# Side-chain swaps in a minibinder against ribosomal protein bL21

The target was large ribosomal subunit protein bL21 from the FCB group.

Target sequence: MYAIVEIAGQQFKVEKDQNLFVHRLNAHNEGESLSFDKVLLVDNGGNVKVGTPTVEGAKVTATVLEHLKGDKVIVFKKKRRKGYQKQNGHRQQFTKIKIDGITA

Starting minibinder: MIVEEEEFEFEGFKVRVFILKDGNLWFLAKNPKGIFIFIMLTYDSKSDYYILRYLVSNDDKGEQNQLFLPPKVSKEKIFEEIKEILKEYQ

Computed backbone of the complex, before any changes:
Amino acid sequence: MYAIVEIAGQQFKVEKDQNLFVHRLNAHNEGESLSFDKVLLVDNGGNVKVGTPTVEGAKVTATVLEHLKGDKVIVFKKKRRKGYQKQNGHRQQFTKIKIDGITA
Amino acid sequence: MIVEEEEFEFEGFKVRVFILKDGNLWFLAKNPKGIFIFIMLTYDSKSDYYILRYLVSNDDKGEQNQLFLPPKVSKEKIFEEIKEILKEYQ
């Protein structure tokens, strides 16, 4: 089971127990539990629910692990040769979160 | 709302296409190497172009989800752009 969720303006594929690096969540402290309700899609074993624009009643719960500065994110990146826009600025600030679960 | 759903295979990917009520298209593509691609194709009526966004995930490699922001895509080249994205990760 996975979901596509929007966190801090960016979309992520998430599964339970996954760690993610998102744009810094300034309103939340390390160890704090969060829920994200901007769930665009939930796929449960091939049974896909698509949002309009979000899946009603769906949420993703997570725990803030740490706030980070700089480029310490391991990212699989492959630019297309034409028309790619850089999304990274200098000194980006990130929050590492653990996905605790998906409610759908 | 999903209006129509289609499925096909291309370059080793099993692709599901969701045609949404607003005319947007969402693609879910998976291959045997564990590559996952989610494509959002949004019609921008002001520019008369499609905006194509996609993310790529590789399960089990410690990779993060990413959103790539490719250029605006004309109606005539939409399918070619999607094919090129899939070929890049096959």

Every structure and binding outcome here came from computational prediction, not measurement.

## Design 1: M40L/E63M/Y89R

In the starting binder, which served as the baseline, strand residue Met40 lay against target Gln11. Loop residue Glu63 and helix residue Tyr89 both met target Phe76, and the tyrosine also reached target Lys78. The predicted outcome was a large loss of affinity. The variant could not be placed reliably on the target, so its contacts offered no explanation.

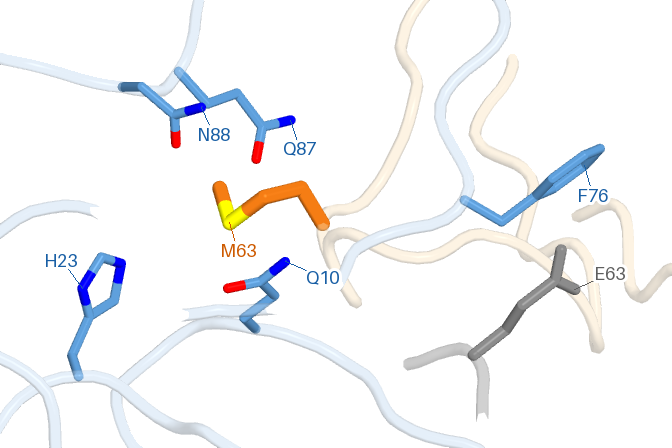
E63M is overlaid on the baseline pose, with the old side chain gray, the new one orange, and target residues including His23 and Phe76 blue. Throughout, dashed lines are the polar contacts of just the one model drawn; some don't hold up in repeat predictions, and the text doesn't count them.

## Design 2: I2L/Q64M/Y89R

Two binder loop residues changed alongside Tyr89. Ile2 had touched target Val50, while Gln64 had rested on target Leu20 and Phe21, hydrogen-bonding to the latter's backbone. This variant was predicted to bind much worse. No dependable pose emerged. Methionine could not supply that hydrogen bond, but the recurring Y89R was also a plausible cause.

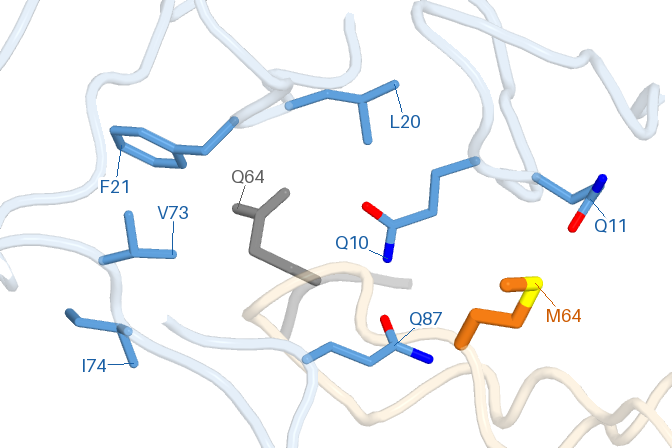
Q64M is superimposed on the baseline pose near target Leu20, Phe21 and Ile74.

## Design 3: R16N/S57N/L67I

On the binder's strands, Arg16 had hydrogen-bonded to the backbone of target Gly46. Ser57 had only grazed target Lys13, as Leu67 had target Gln10, Gln11 and Gln87. Against the baseline, the variant lost heavily on predicted affinity. Its position was uncertain. The shorter asparagine may have fallen short of target Gly46, although that swap was not tested alone.

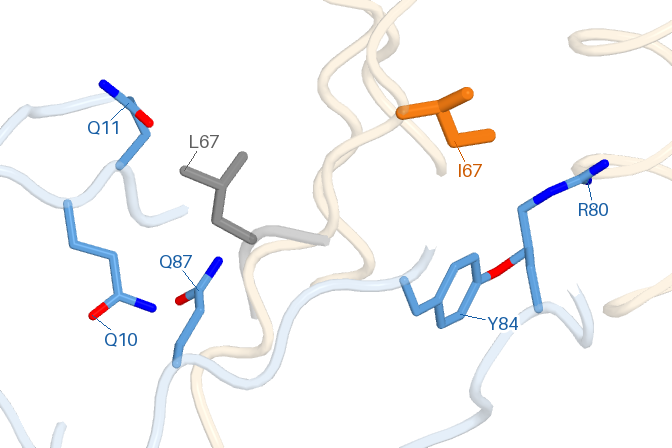
L67I is laid onto the baseline pose beside target Gln10, Gln11 and Gln87.

## Design 4: K30D/D59G/L69M

Binder strand residue Lys30 had brushed target Tyr2 and Asp43. In the binder's loops, Asp59 had formed a salt bridge with target Lys13, close to the like-charged target Glu15, and Leu69 had touched target Gln87. Predicted binding deteriorated relative to the baseline, and the pose was unresolved. Removing the salt bridge or placing an acid near target Asp43 could have contributed.

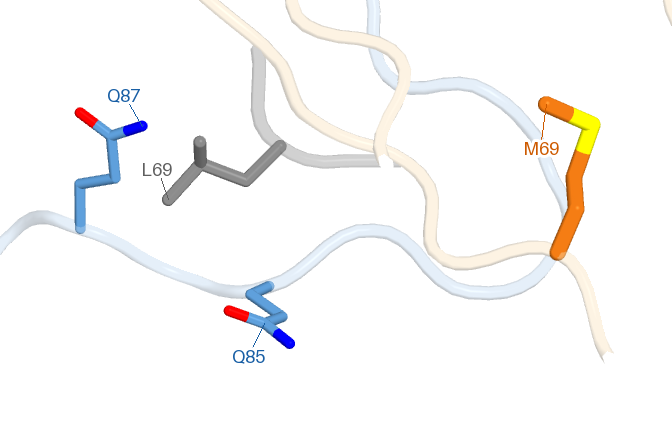
L69M appears in the baseline pose with target Gln85 and Gln87.

## Design 5: F38Y

Phe38, on the binder's fourth strand, had packed against target Ile4. The computed verdict on tyrosine was a large loss. No trustworthy pose resulted. Since the swap added only a hydroxyl, the site may have had little tolerance for extra polarity or bulk.

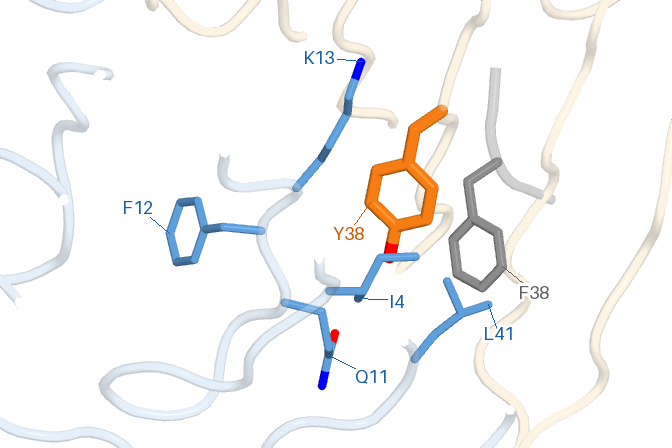
F38Y is shown among target residues including Ile4, Phe12 and Leu41.

## Design 6: Q64Y/F68G/Y89D

Binder Gln64 had contacted target Leu20 and Phe21. Strand residue Phe68 had lain against target Lys78 and Tyr84, and binder Tyr89 against target Phe76 and Lys78. The variant showed far poorer predicted binding, with no clear placement. Removing both aromatic rings beside target Lys78 may have cost packing, though Q64Y could also have mattered.

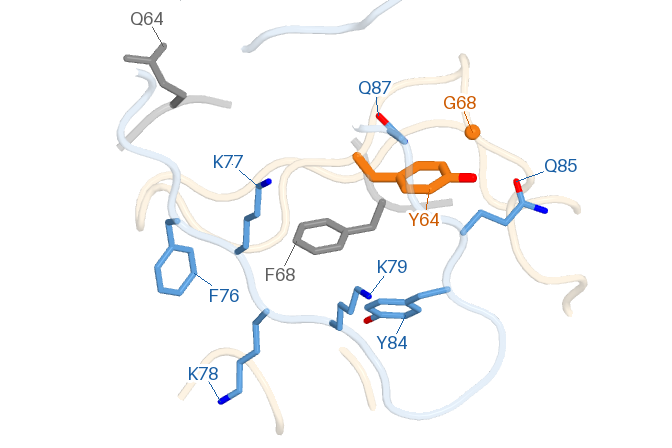
Q64Y and F68G are overlaid on the baseline pose near target Phe76, Lys78 and Tyr84.

## Design 7: V56L/D59R/Q66F

Binder strand residues Val56 and Gln66 had both touched target Phe76, with the glutamine also bonding to its backbone. Binder Asp59 had paired with target Lys13. The prediction was a steep drop in affinity. Without a reliable pose, charge repulsion at position 59, a missing hydrogen bond and crowding all remained possible causes.

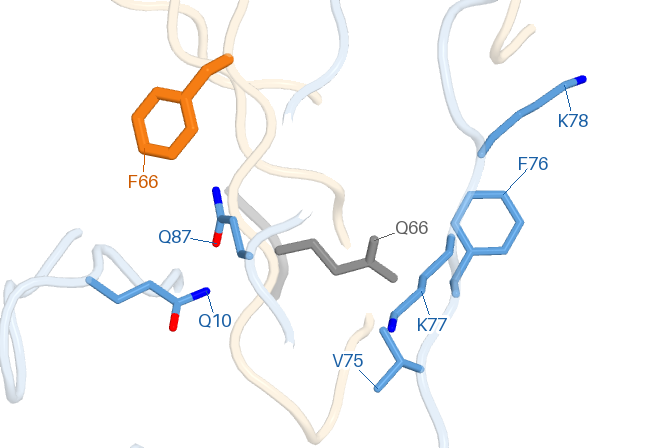
Q66F is placed in the baseline pose beside target Val75, Phe76 and Lys78.

## Design 8: R16E

This swap reversed the charge of binder Arg16, the hydrogen-bond partner of target Gly46. The variant was expected to bind far less well, and it found no convincing pose. Glutamate could not donate a hydrogen bond to a backbone carbonyl. Together with the design containing R16N, this suggested a need for a long, positively charged donor.

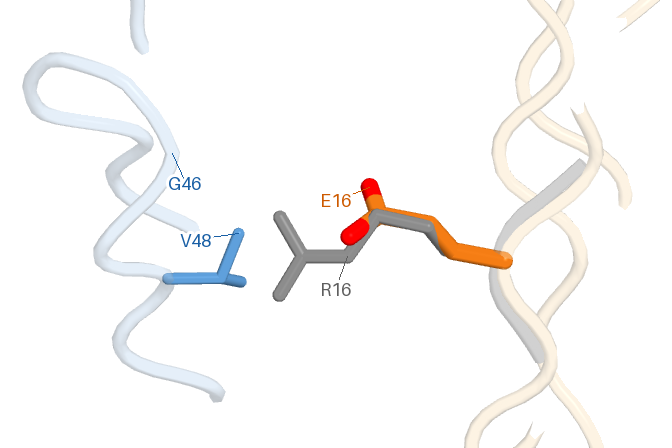
R16E is superimposed on the baseline pose with target Gly46 and Val48.

## Design 9: N65G/Q66R/Y89P

Binder loop residue Asn65 had nestled against target Phe12 and Lys13 and bonded to the lysine's backbone. Binder Gln66 and Tyr89 had both engaged target Phe76. Against the baseline, the variant lost on predicted affinity. Its placement was unclear, but glycine removed a contacting side chain and proline may have disturbed the end of the helix.

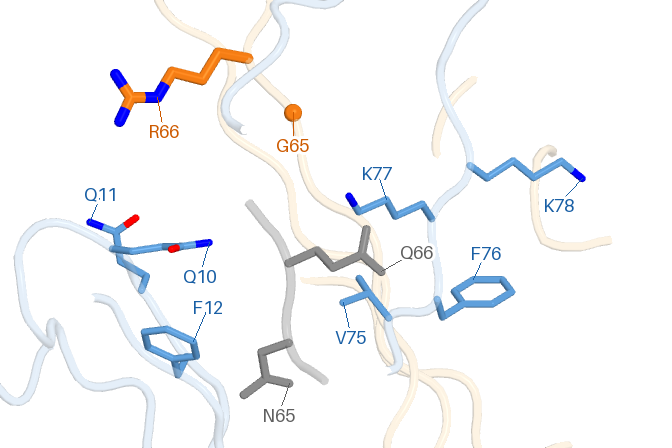
Q66R and N65G are laid onto the baseline pose near target Gln11, Phe12 and Phe76.

## Design 10: N65Q/P71H/K72R

Here binder Asn65, beside target Phe12 and Lys13, was lengthened by a methylene group. On the binder's seventh strand, Pro71 had touched target Gly83, while Lys72 had no lasting contact. Predicted binding improved, and this design became the baseline.

Gln65 kept the asparagine's packing and hydrogen bond, and neither His71 nor Arg72 held on to the target. The pose shifted, separating binder Val56 from target Phe76, binder Gln64 from target Leu20, and binder Phe68 from target Lys78. These contacts did not explain the gain, and this design alone could not assign it to one swap.

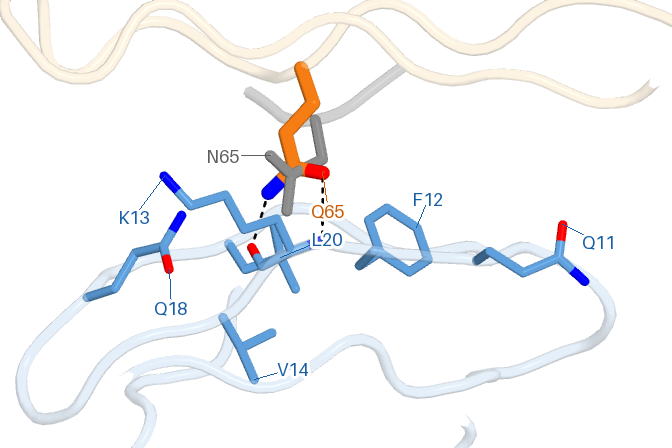
N65Q is shown with target Phe12, Lys13 and Leu20.

## Design 11: L67N

In the new baseline, Leu67 on the binder's sixth strand lay against target Gln10 and Phe12. The computed verdict on asparagine was a gain, and the swap was carried forward.

Asn67 still touched target Gln10 and now hydrogen-bonded to the backbone of target Gln11. As the pose shifted, the backbone of binder Gly62 bonded to target Gln18, while binder Glu63 met target Asn19 and formed a backbone-to-backbone hydrogen bond with target Phe21. Binder Phe18 left target Val50, and binder Lys30 lost a salt bridge to target Asp43. The small amide probably helped by satisfying a backbone group that leucine could not, letting the nearby loop settle against the target.

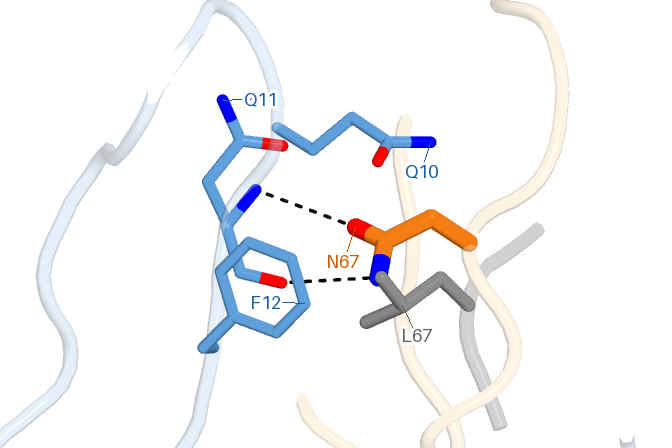
L67N is shown beside target Gln10, Gln11 and Phe12.

## Design 12: H71P

This swap restored the original proline in place of binder His71, which had no persistent target contact. The variant showed poorer predicted binding and was set aside. Proline made no lasting contact either, but the pose moved. Binder Gly62 and Glu63 lost their new contacts, while binder Gln64 and Gln66 bonded to the backbones of target Lys13 and Gln11, respectively. Position 71 seemed to act indirectly, perhaps through proline's restriction of the backbone.

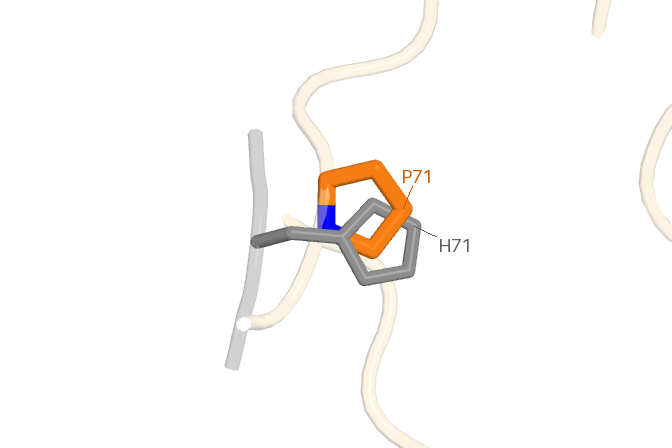
H71P is shown with no target residue near enough to draw.

## Design 13: M1G/H71P/E81Y

H71P was combined with swaps at binder Met1, which had grazed target Thr52, and helix residue Glu81, which had formed a salt bridge with target Lys82. The predicted outcome was a loss of affinity. Gly1 still grazed the threonine, but Tyr81 found no steady partner. The pose shifted and binder Gly62 and Glu63 again lost contacts, so the proline may have accounted for much of the decline.

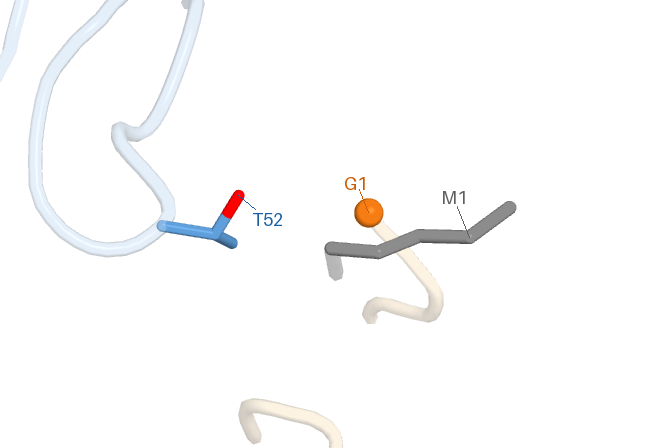
M1G is shown next to target Thr52.

## Design 14: F38Y/G62P/H71P

This time H71P accompanied swaps at binder Phe38, which had touched target Ile4, and binder Gly62, whose backbone had bonded to target Gln18. The variant was predicted to bind much more weakly. In a shifted pose, Tyr38 stayed on target Ile4, but neither proline engaged the target. Binder Glu63 lost contacts, and binder Asp59 lost its salt bridge. Proline may have distorted the loop, although both other swaps had also been unfavorable alone.

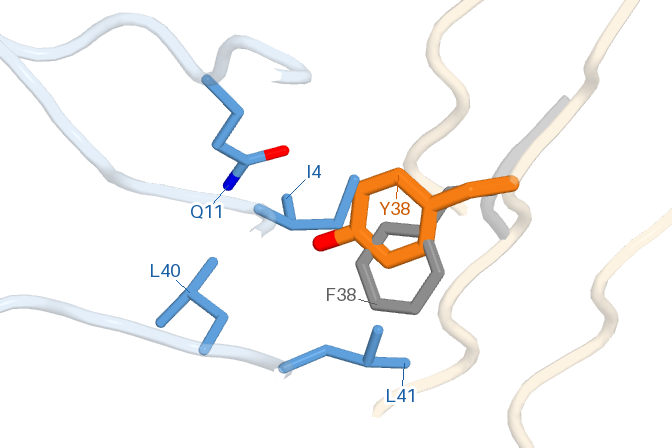
F38Y is shown with target Ile4, Gln11, Leu40 and Leu41.

## Design 15: V17A/L28I/M40R

On successive binder strands, Val17 had no regular target contact, Leu28 had rested on target Leu41, and Met40 had only skimmed target Leu40. Against the baseline, the variant won on predicted affinity and took its place.

Ala17 remained out of contact, Ile28 kept target Leu41, and Arg40 hydrogen-bonded to target Gln11. Binder Arg16 gained a salt bridge with target Asp43, while binder Asp59 lost its bridge to target Lys13. Trading a marginal contact for a long hydrogen-bond donor plausibly helped, but none of these swaps was tested separately.

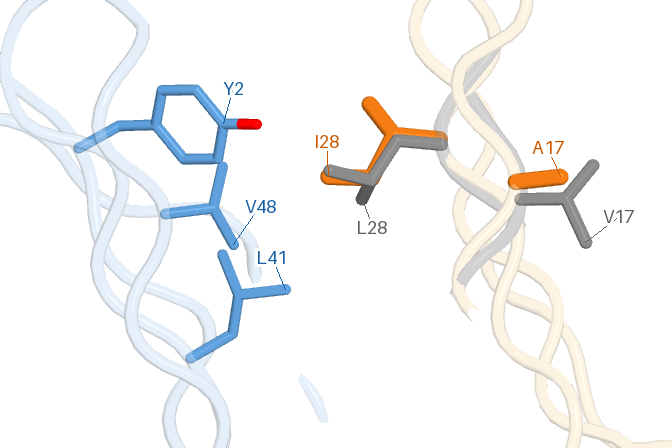
L28I and V17A are shown with target Tyr2, Leu41 and Val48.

## Design 16: F18H

Phe18, on the binder's second strand, had covered target Val48. With histidine there, predicted binding deteriorated sharply against the baseline. His18 made no stable contact, and the pose shifted. Binder Lys30 and Asp59 regained their salt bridges, but binder Arg16 lost its own, and contacts from binder Gly62 and Glu63 broke. The smaller, more polar ring was probably a poor match for the nonpolar valine.

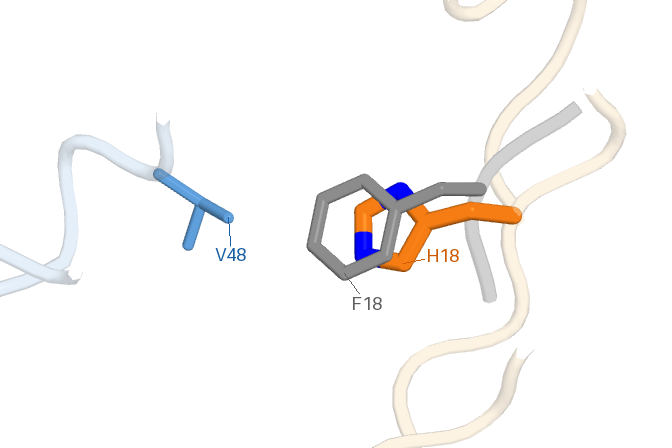
F18H is shown beside target Val48.

## Design 17: F38Y

This swap was repeated on a baseline in which binder Phe38 touched both target Ile4 and Leu41. The variant showed much poorer predicted binding. Tyr38 retained only the contact with Ile4. As in the earlier tyrosine variants, the hydroxyl seemed ill suited to this hydrophobic patch.

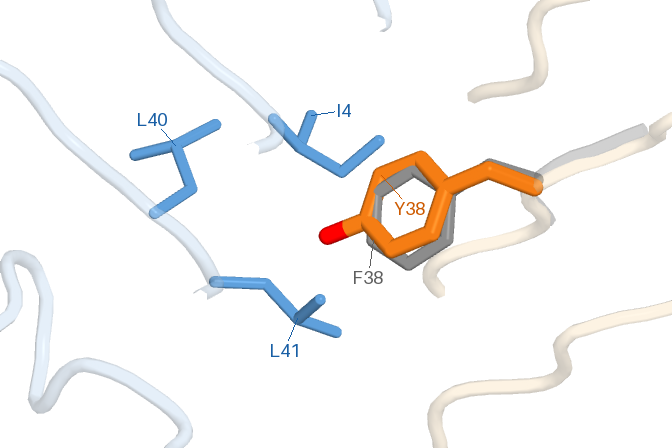
F38Y is shown with target Ile4, Leu40 and Leu41.

## The resulting binder and the target's preferences

Design 15 was the best overall, carrying V17A/L28I/M40R/N65Q/L67N/P71H/K72R. It was predicted to bind far better than the starting minibinder, and its interface was modelled with confidence.

Final sequence: MIVEEEEFEFEGFKVRAFILKDGNLWFIAKNPKGIFIFIRLTYDSKSDYYILRYLVSNDDKGEQQQNFLPHRVSKEKIFEEIKEILKEYQ

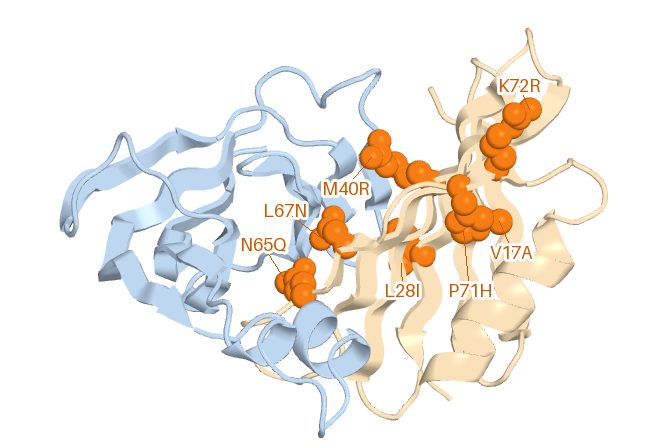
The final complex is shown with the target pale blue, the binder pale orange, and side chains that differ from the start as orange spheres.

The predictions favored a hydrophobic face on the binder's strands. Binder Phe18, Leu20, Trp26, Ile28, Phe36 and Phe38 together covered target Tyr2, Ile4, Leu40, Leu41, Val48 and Val50. Single swaps gave the firmest support to phenylalanine at positions 18 and 38.

Beside that face, the predictions favored hydrogen-bonding side chains. Binder Arg16 reached target Asp43 and Gly46, binder Arg40 met target Gln11, and the amides of binder Gln65 and Asn67 engaged the backbones of target Lys13 and Gln11. Of these, only positions 16 and 67 were tested in isolation. Binder Gly62 and Glu63 added backbone bonds to target Gln18 and Phe21, while binder Glu88 and Tyr89 held target Lys78.

The changes to avoid, on these predictions, were more polar rings at binder positions 18 and 38, an acid at 16, and proline at 71, even though that position had ceased to touch the target. Replacing binder Gly62 or Tyr89 also accompanied predicted losses, but only ever in combination with other swaps.